# Redesigning a minibinder against glutamate-ammonia-ligase adenylyltransferase

The starting design was a 66-residue minibinder, two helices joined by a loop, lying against a largely helical face of glutamate-ammonia-ligase adenylyltransferase from Betaproteobacteria. The target sequence may be just one domain of that enzyme.

Target sequence: MRQKMLDGHPNNSELFDLKHDRGGIVDVEFIVQYLLLAHAARYPQLADNIGNLALLKRAGELGLIPGELASRVAEAYRDYRRLQHTMRLQGSEKARVPTGEIATHAEAVQALWQQVFTAGS

Starting binder: EEEEEEEEEEEFLKTIDKDMKEMAKLKKKLVKSGGSKGVSPKKVRKVIDKALSARKAYREFLESQQ

Here is the predicted structure of the unmutated complex.
Amino acid sequence: MRQKMLDGHPNNSELFDLKHDRGGIVDVEFIVQYLLLAHAARYPQLADNIGNLALLKRAGELGLIPGELASRVAEAYRDYRRLQHTMRLQGSEKARVPTGEIATHAEAVQALWQQVFTAGS
Amino acid sequence: EEEEEEEEEEEFLKTIDKDMKEMAKLKKKLVKSGGSKGVSPKKVRKVIDKALSARKAYREFLESQQ
Repeated sequence: MRQKMLDGHPNNSELFDLKHDRGGIVDVEFIVQYLLLAHAARYPQLADNIGNLALLKRAGELGLIPGELASRVAEAYRDYRRLQHTMRLQGSEKARVPTGEIATHAEAVQALWQQVFTAGS
Repeated sequence: EEEEEEEEEEEFLKTIDKDMKEMAKLKKKLVKSGGSKGVSPKKVRKVIDKALSARKAYREFLESQQ
């Protein structure tokens, strides 16, 4: 069960699951895999790139997603992966961080998700 | 009751992870072949639709717990 922030508490202890929460790593990887799988037949150059960040950039250059949003999501994914790796080295199996640390990243990923799956899919 | 809800959430997450791995296998095939060669468009759509449904179901589960 997920808890929302309670009224009257001075400290927000709400945590963001880097992997599975909305706007996290799995959402980014799903978007990237979708773009490749849905468009590679028409744009074979999407299949030339084996990295998630490079595929986001290529999709932006092809006009499949807005280029600025592609850049912001790529930055979010890079930062998520860095945080996830750091926490794994510290022995944490679930990479969870205060929501405020990554709120802007999550918003960018959610915006791209809606562009890809809600507005045009 | 709490134990049952934790087990149910874990099942959703396992399904999502499994679907993501299946999509990753298709991606590897496409990258190796330089395009859609060797991967059926119907199979791609089916795998994508399954993964989207699993993600939607997880979101609906979380909302039902509020």

The binder's first helix laid M20, M23, L26, K27 and L30 along the target helix that runs from V26 to L37. From its second helix, V44, I48, A51 and L52 covered target F30, Y34, L37, W113 and F117. One end of the interface was charged: binder D17 paired with target K19 and binder R55 with target D27, while binder R59 sat near the like charge of target R22.

All structures and outcomes here are a model's predictions, plausible but never checked by experiment. Each trial changed the incumbent, meaning the best design up to that point, and was compared with it.

## Trial 1: L13A + Q66E

L13A + Q66E ranked about level with the starting design. Shortening L13 in the first helix removed its packing on target H20, and the terminal residue lost a faint contact with target K4. Meanwhile, binder E63 picked up a salt bridge to target R22. These shifts were either minor or offset each other, and neither change was kept.

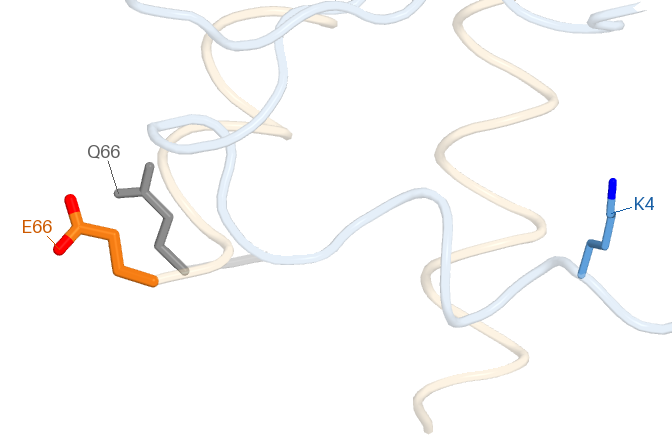
Q66E beside target K4, with the old side chain in gray, the new one in orange and target residues in blue. Only one of the repeated predictions is pictured each time, with dashes for its possible hydrogen bonds; some don't hold up in repeat predictions, and the text doesn't count them.

## Trial 2: M20I + L30V

M20I + L30V left predicted binding essentially unchanged. Both positions lie in the first helix. Isoleucine held on to target V26 and F30 but no longer reached E29, while valine still met target L36 and L37. Binder L52 slipped off target F30. Shorter, branched hydrophobic residues seemed adequate here, but the incumbent stayed.

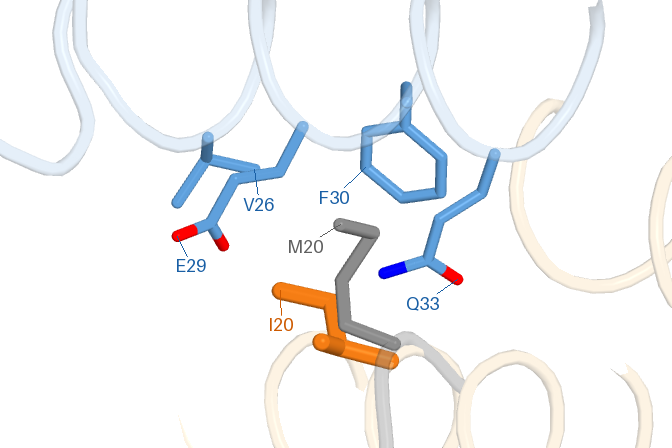
M20I with target V26, E29, F30 and Q33.

## Trial 3: M23F + A24Q

With M23F + A24Q, the design scored below the incumbent. M23 had rested on target F30, Q33 and L37, and A24 had made a backbone hydrogen bond to target Q33. The variant could not be placed reliably. Enlarging two neighbors that face the target helix may have crowded it, though either change could have been responsible.

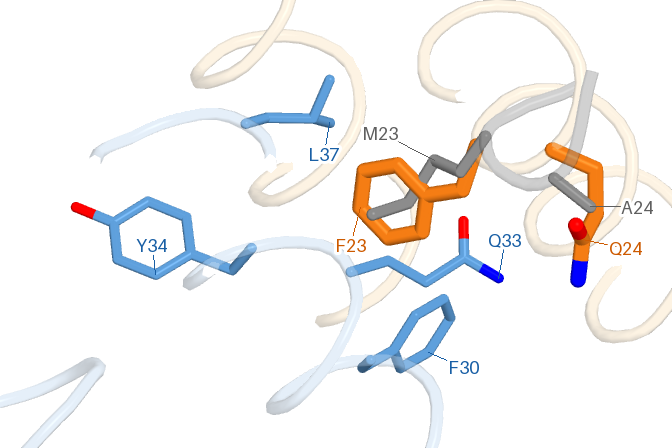
M23F + A24Q with target F30, Q33, Y34 and L37.

## Trial 4: E9L + V44F

E9L + V44F also ranked lower. E9, early in the first helix, had only grazed target R2, whereas V44 in the second helix had leaned on target L37. No dependable binding arrangement emerged. A phenyl ring may be too bulky for the valine's space, but it was never tested alone.

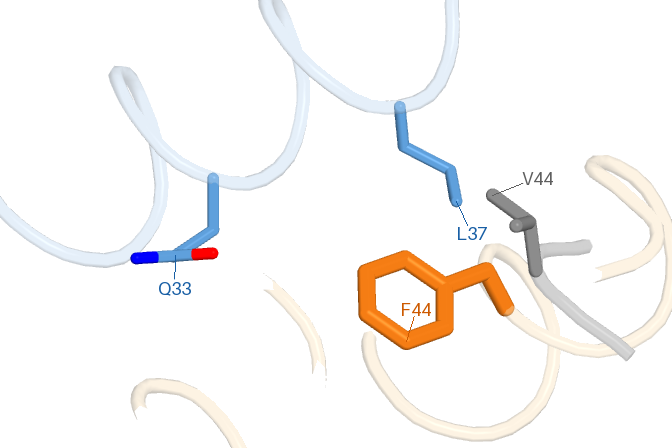
V44F with target Q33 and L37.

## Trial 5: V31A + L62V

Predicted binding was weaker with V31A + L62V. V31, late in the first helix, had touched target I50, while L62 in the second had no lasting partner on the target. The variant's position was uncertain. Trimming V31 could have removed a useful contact, or valine, a poorer helix former than leucine, could have unsettled the second helix.

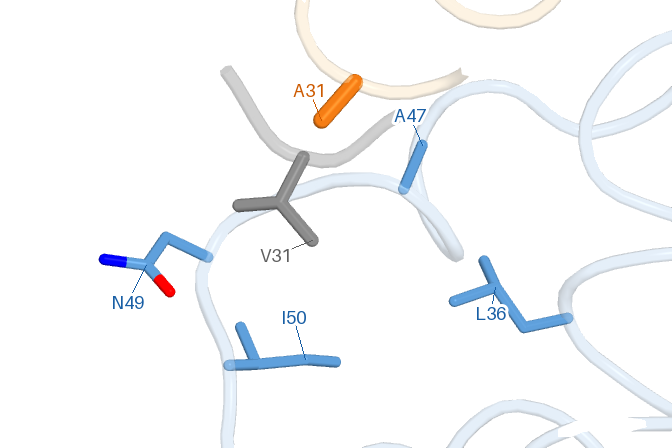
V31A with target L36, A47, N49 and I50.

## Trial 6: K27F

K27F scored about the same as the incumbent. The lysine had lain against target L36, but the phenylalanine met target F30, Q33, Y34, L37 and F117, with the whole binder in a different pose. Those contacts therefore belonged to an alternative arrangement and were not additions to the original interface. The change was dropped.

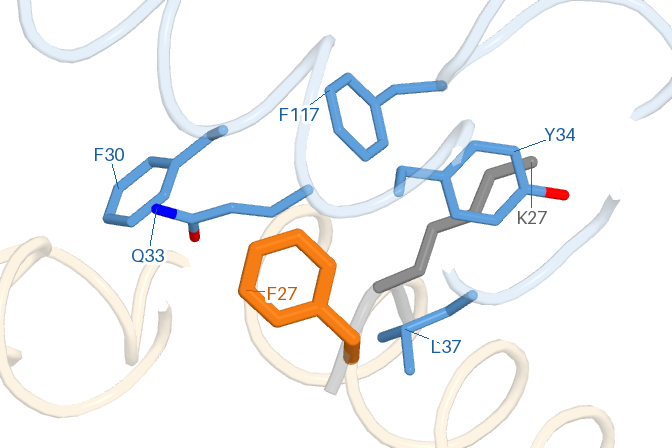
K27F with target F30, Q33, Y34, L37 and F117, the old binder laid onto the new pose.

## Trial 7: K27E + Y58F

The modelled interaction got weaker with K27E + Y58F. The first change reversed the charge of the side chain lying on target L36. The second removed the hydroxyl from a second-helix tyrosine that just brushed target H20. Without a trustworthy pose, the contacts could not show which mattered.

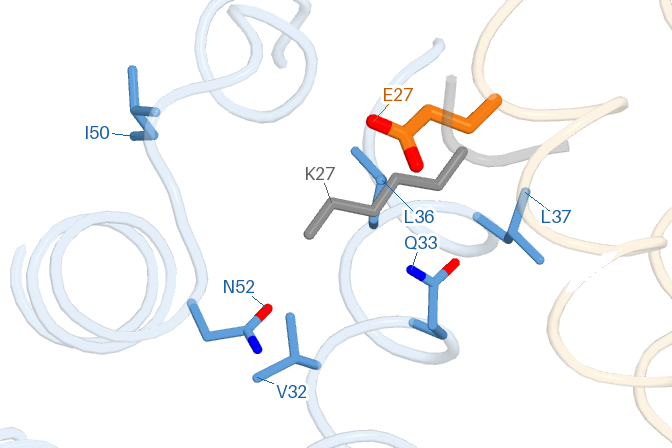
K27E with target V32, Q33, L36, L37, I50 and N52.

## Trial 8: K27R + K37P

K27R + K37P ranked far higher and became the incumbent. Arginine kept the contact with target L36, added packing on Q33 and hydrogen-bonded to N52. Its long stem and guanidinium tip plausibly suited a spot where a hydrophobic surface borders a polar loop.

Position 37, in the binder's loop, had no steady target contact before or after, but proline may have helped by stiffening that loop, so the credit cannot be divided. Binder A24 lost its backbone bond to target Q33. The salt bridge from binder E63 to target R22 also appeared, as it had without a net gain in trial 1.

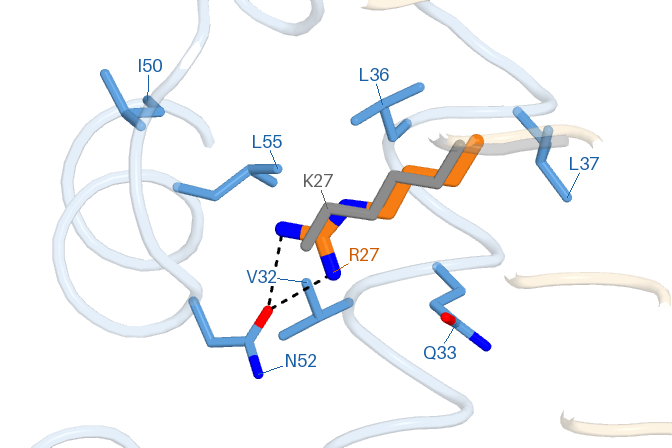
K27R with target V32, Q33, L36, L37, I50, N52 and L55.

## Trial 9: M23A

M23A scored far below the new incumbent. Alanine still touched target Q33 but could not reach F30 or L37. The losses spread to the second helix, where binder L52 left target F30, R55 left W113 and E63 left R22. A regained salt bridge from binder D17 to target K19 did not compensate. The methionine apparently filled a central space that helped seat both helices.

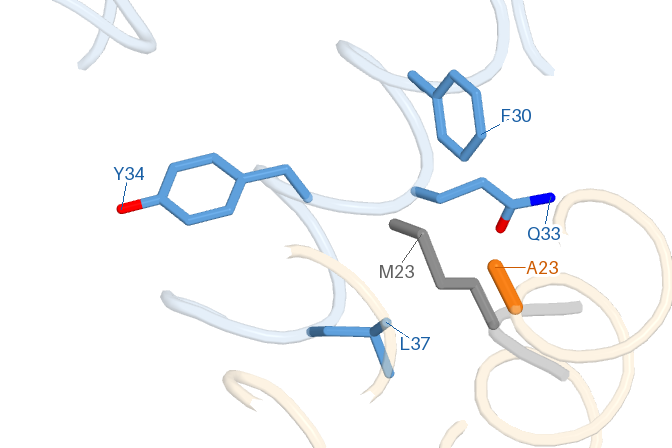
M23A with target F30, Q33, Y34 and L37.

## Trial 10: R59Y

R59Y made predicted binding stronger and was carried forward. In the incumbent, this second-helix arginine had packed against target R22 and W113 and formed a salt bridge with D27, at the price of placing its positive charge beside R22. Tyrosine gave up W113 but still lay against R22 and hydrogen-bonded to D27. A neutral polar ring probably relieved the repulsion while continuing to serve both charged neighbors.

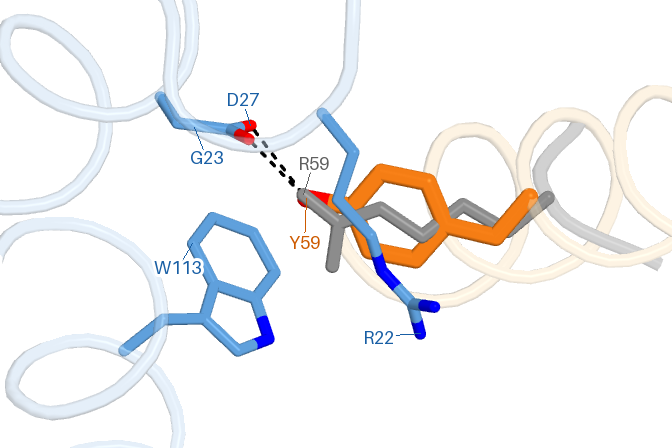
R59Y with target R22, G23, D27 and W113.

## Trial 11: L13Q + R55I

L13Q + R55I ranked higher again, giving a new incumbent. Glutamine packed on target H20 much as leucine had. At position 55, isoleucine surrendered the salt bridge to target D27 and a hydrogen bond to the H20 backbone, retained V26 and W113, and added F30.

Elsewhere, binder I16 settled onto target H20 and V26, and binder D17 paired with target K19. Binder V44 and L52 loosened from target L37 and F117, respectively. A nonpolar side chain plausibly suited the hydrophobic surroundings of position 55 better than a charged one, though its effect was not separated from that of L13Q.

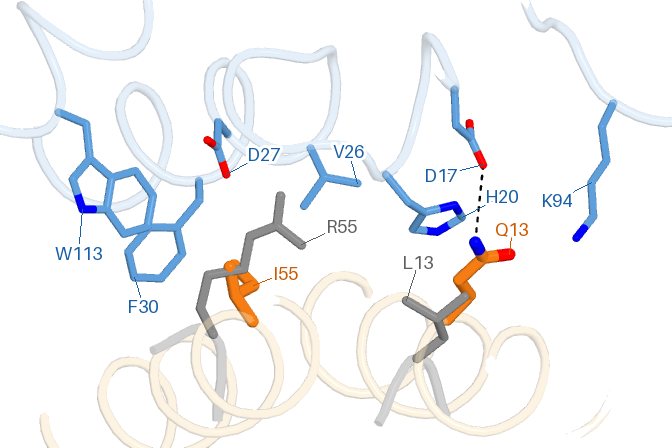
L13Q + R55I with target D17, H20, V26, D27, F30, K94 and W113.

## Trial 12: A24G + L52K

A24G + L52K made no real difference to the ranking and was not kept. Glycine, like alanine, only skimmed target Q33. Lysine preserved the leucine's contacts with target F30 and W113 and also reached F117, presumably using its hydrocarbon stem in place of the leucine side chain.

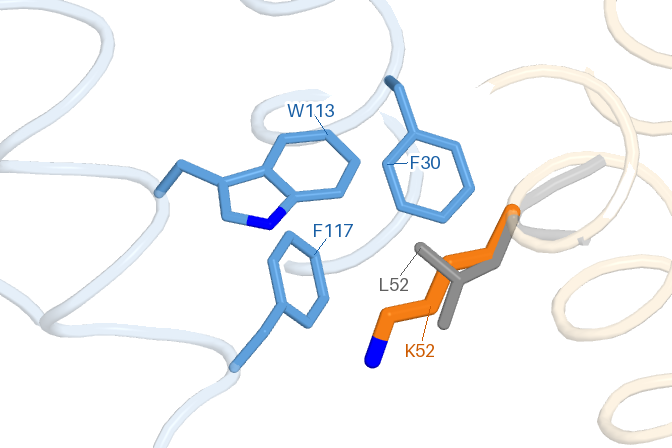
L52K with target F30, W113 and F117.

## Trial 13: M23L + L30V

The modelled interaction held steady with M23L + L30V. Leucine reproduced the methionine's packing on target F30 and Q33, which suggested that a similarly sized aliphatic residue could do the job. Valine kept target L36 but lost L37, A40 and A47. Binder R27 gained a hydrogen bond to target Q33, and binder I16 left target H20. The incumbent remained.

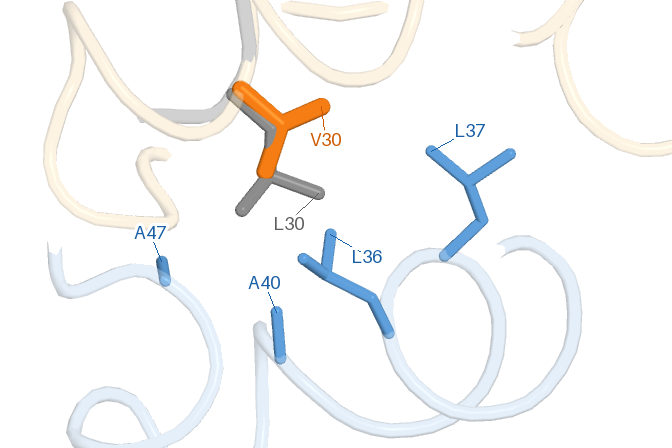
L30V with target L36, L37, A40 and A47.

## Trial 14: V44I

V44I scored on a par with the incumbent. By then, this second-helix position made only glancing contact with target L37, and the extra carbon did not close the gap. Valine stayed.

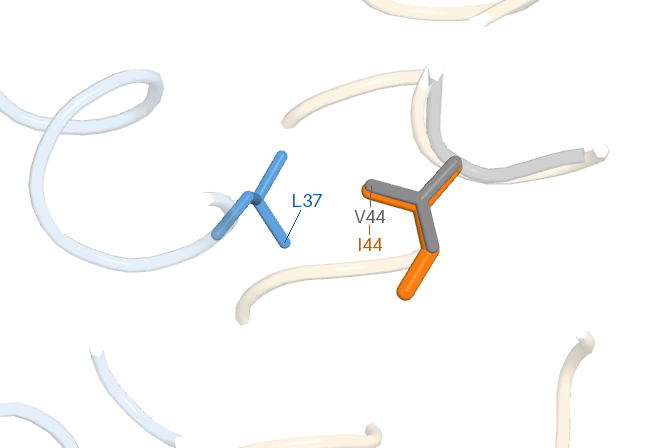
V44I with target L37.

## Trial 15: R27L

Predicted binding was far weaker with R27L. The arginine had packed on target Q33 and L36 while hydrogen-bonding to N52 and the backbone of I50. With leucine, the model found no convincing placement. Leucine is shorter and its side chain cannot make those bonds, so arginine's polar reach was probably anchoring this pose. The phenylalanine of trial 6 had held its rank only against an earlier design, and in another pose.

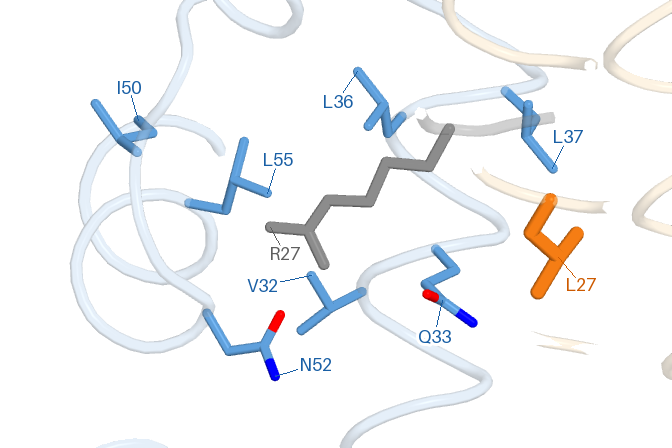
R27L with target V32, Q33, L36, L37, I50, N52 and L55, the variant laid onto the earlier design's pose.

## Trial 16: E2K

E2K left the ranking about where it was and was set aside. Neither charge at the start of the first helix made lasting contact with the target. Binder I16 lost target H20 and binder V31 lost target A47, distant shifts with no evident link to the change.

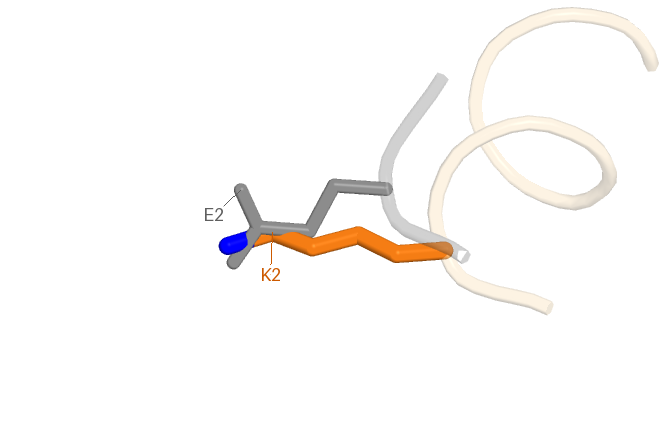
E2K, with no target residue close enough to be drawn.

## Trial 17: M23A + A24G

M23A + A24G scored below the incumbent. Position 23 again lost target F30 and kept only Q33, while position 24 stayed marginal. Binder I16 came away from target H20 and V26, and binder L30 from target A47, although binder V44 regained target L37. Since M23A had hurt alone and A24G had been tolerated in trial 12, the missing methionine was the likelier cause.

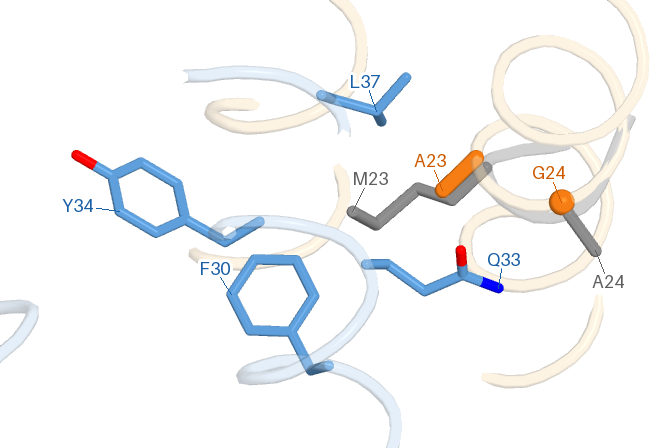
M23A + A24G with target F30, Q33, Y34 and L37.

## Trial 18: I16Y + Y59N

I16Y + Y59N ranked far lower. Tyrosine at 16 kept target V26, traded H20 for F30 and hydrogen-bonded to D27. Asparagine at 59 hydrogen-bonded to target R22 but lost the ring's packing and its bond to D27.

The wider interface shifted too. Binder M23, V44 and L52 gained target Y34, L37 and F117, respectively, while binder L30 lost target A40 and A47, and binder I48 lost target F30. The new contacts evidently did not replace the old ones, but the two changes could not be judged separately.

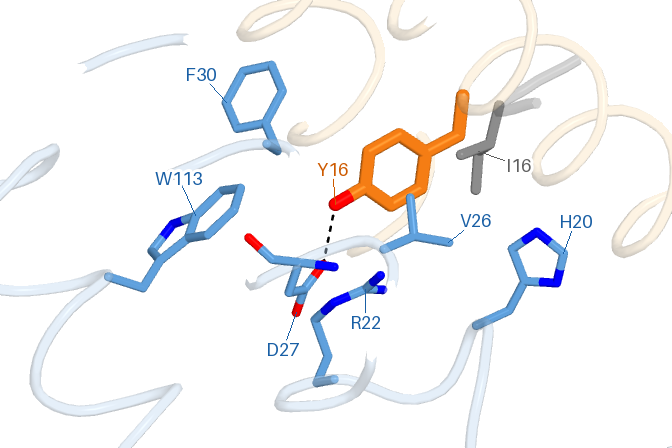
I16Y with target H20, R22, V26, D27, F30 and W113.

## The final design

The best design overall came from trial 11 and carried L13Q + K27R + K37P + R55I + R59Y. It ranked far above the start, and its interface was predicted with confidence.

Final binder: EEEEEEEEEEEFQKTIDKDMKEMAKLRKKLVKSGGSPGVSPKKVRKVIDKALSAIKAYYEFLESQQ

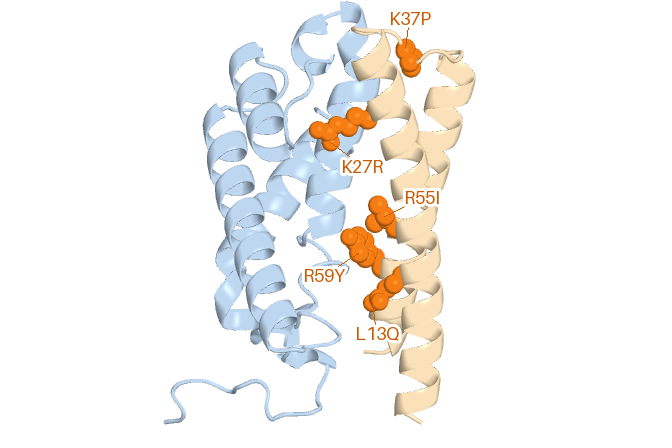
The whole final complex, with the target in pale blue, the binder in pale orange and side chains that differ from the start as orange spheres.

## What this target wants from a binder

The predictions favor a hydrophobic center over target V26, F30, L36, L37 and W113, supplied by binder I16, M20, M23, L26, L30, I48, A51, L52 and I55. Position 23 needs a substantial aliphatic side chain, with methionine or leucine serving. Isoleucine at 55 fits this pattern, although it arrived with a second change. There is some latitude for isoleucine at 20 or 44, valine at 30 and lysine at 52.

Around that center, the model favors specific polar partners. Binder position 27 wants arginine, long enough to lie across target Q33 and L36 and bond to N52 and the I50 backbone. Position 59 does best with tyrosine, which packs on target R22 and bonds to D27. Salt bridges from binder D17 to target K19 and from binder E63 to target R22 accompany these, though their worth was not tested directly.

The clearest things to avoid are alanine at 23, leucine at 27 and, less severely, arginine at 59 beside target R22. Aromatic bulk at 16, 23 or 44, glutamate at 27, alanine at 31 and asparagine at 59 also deserve caution, but each was seen only in a lower-ranking pair of changes.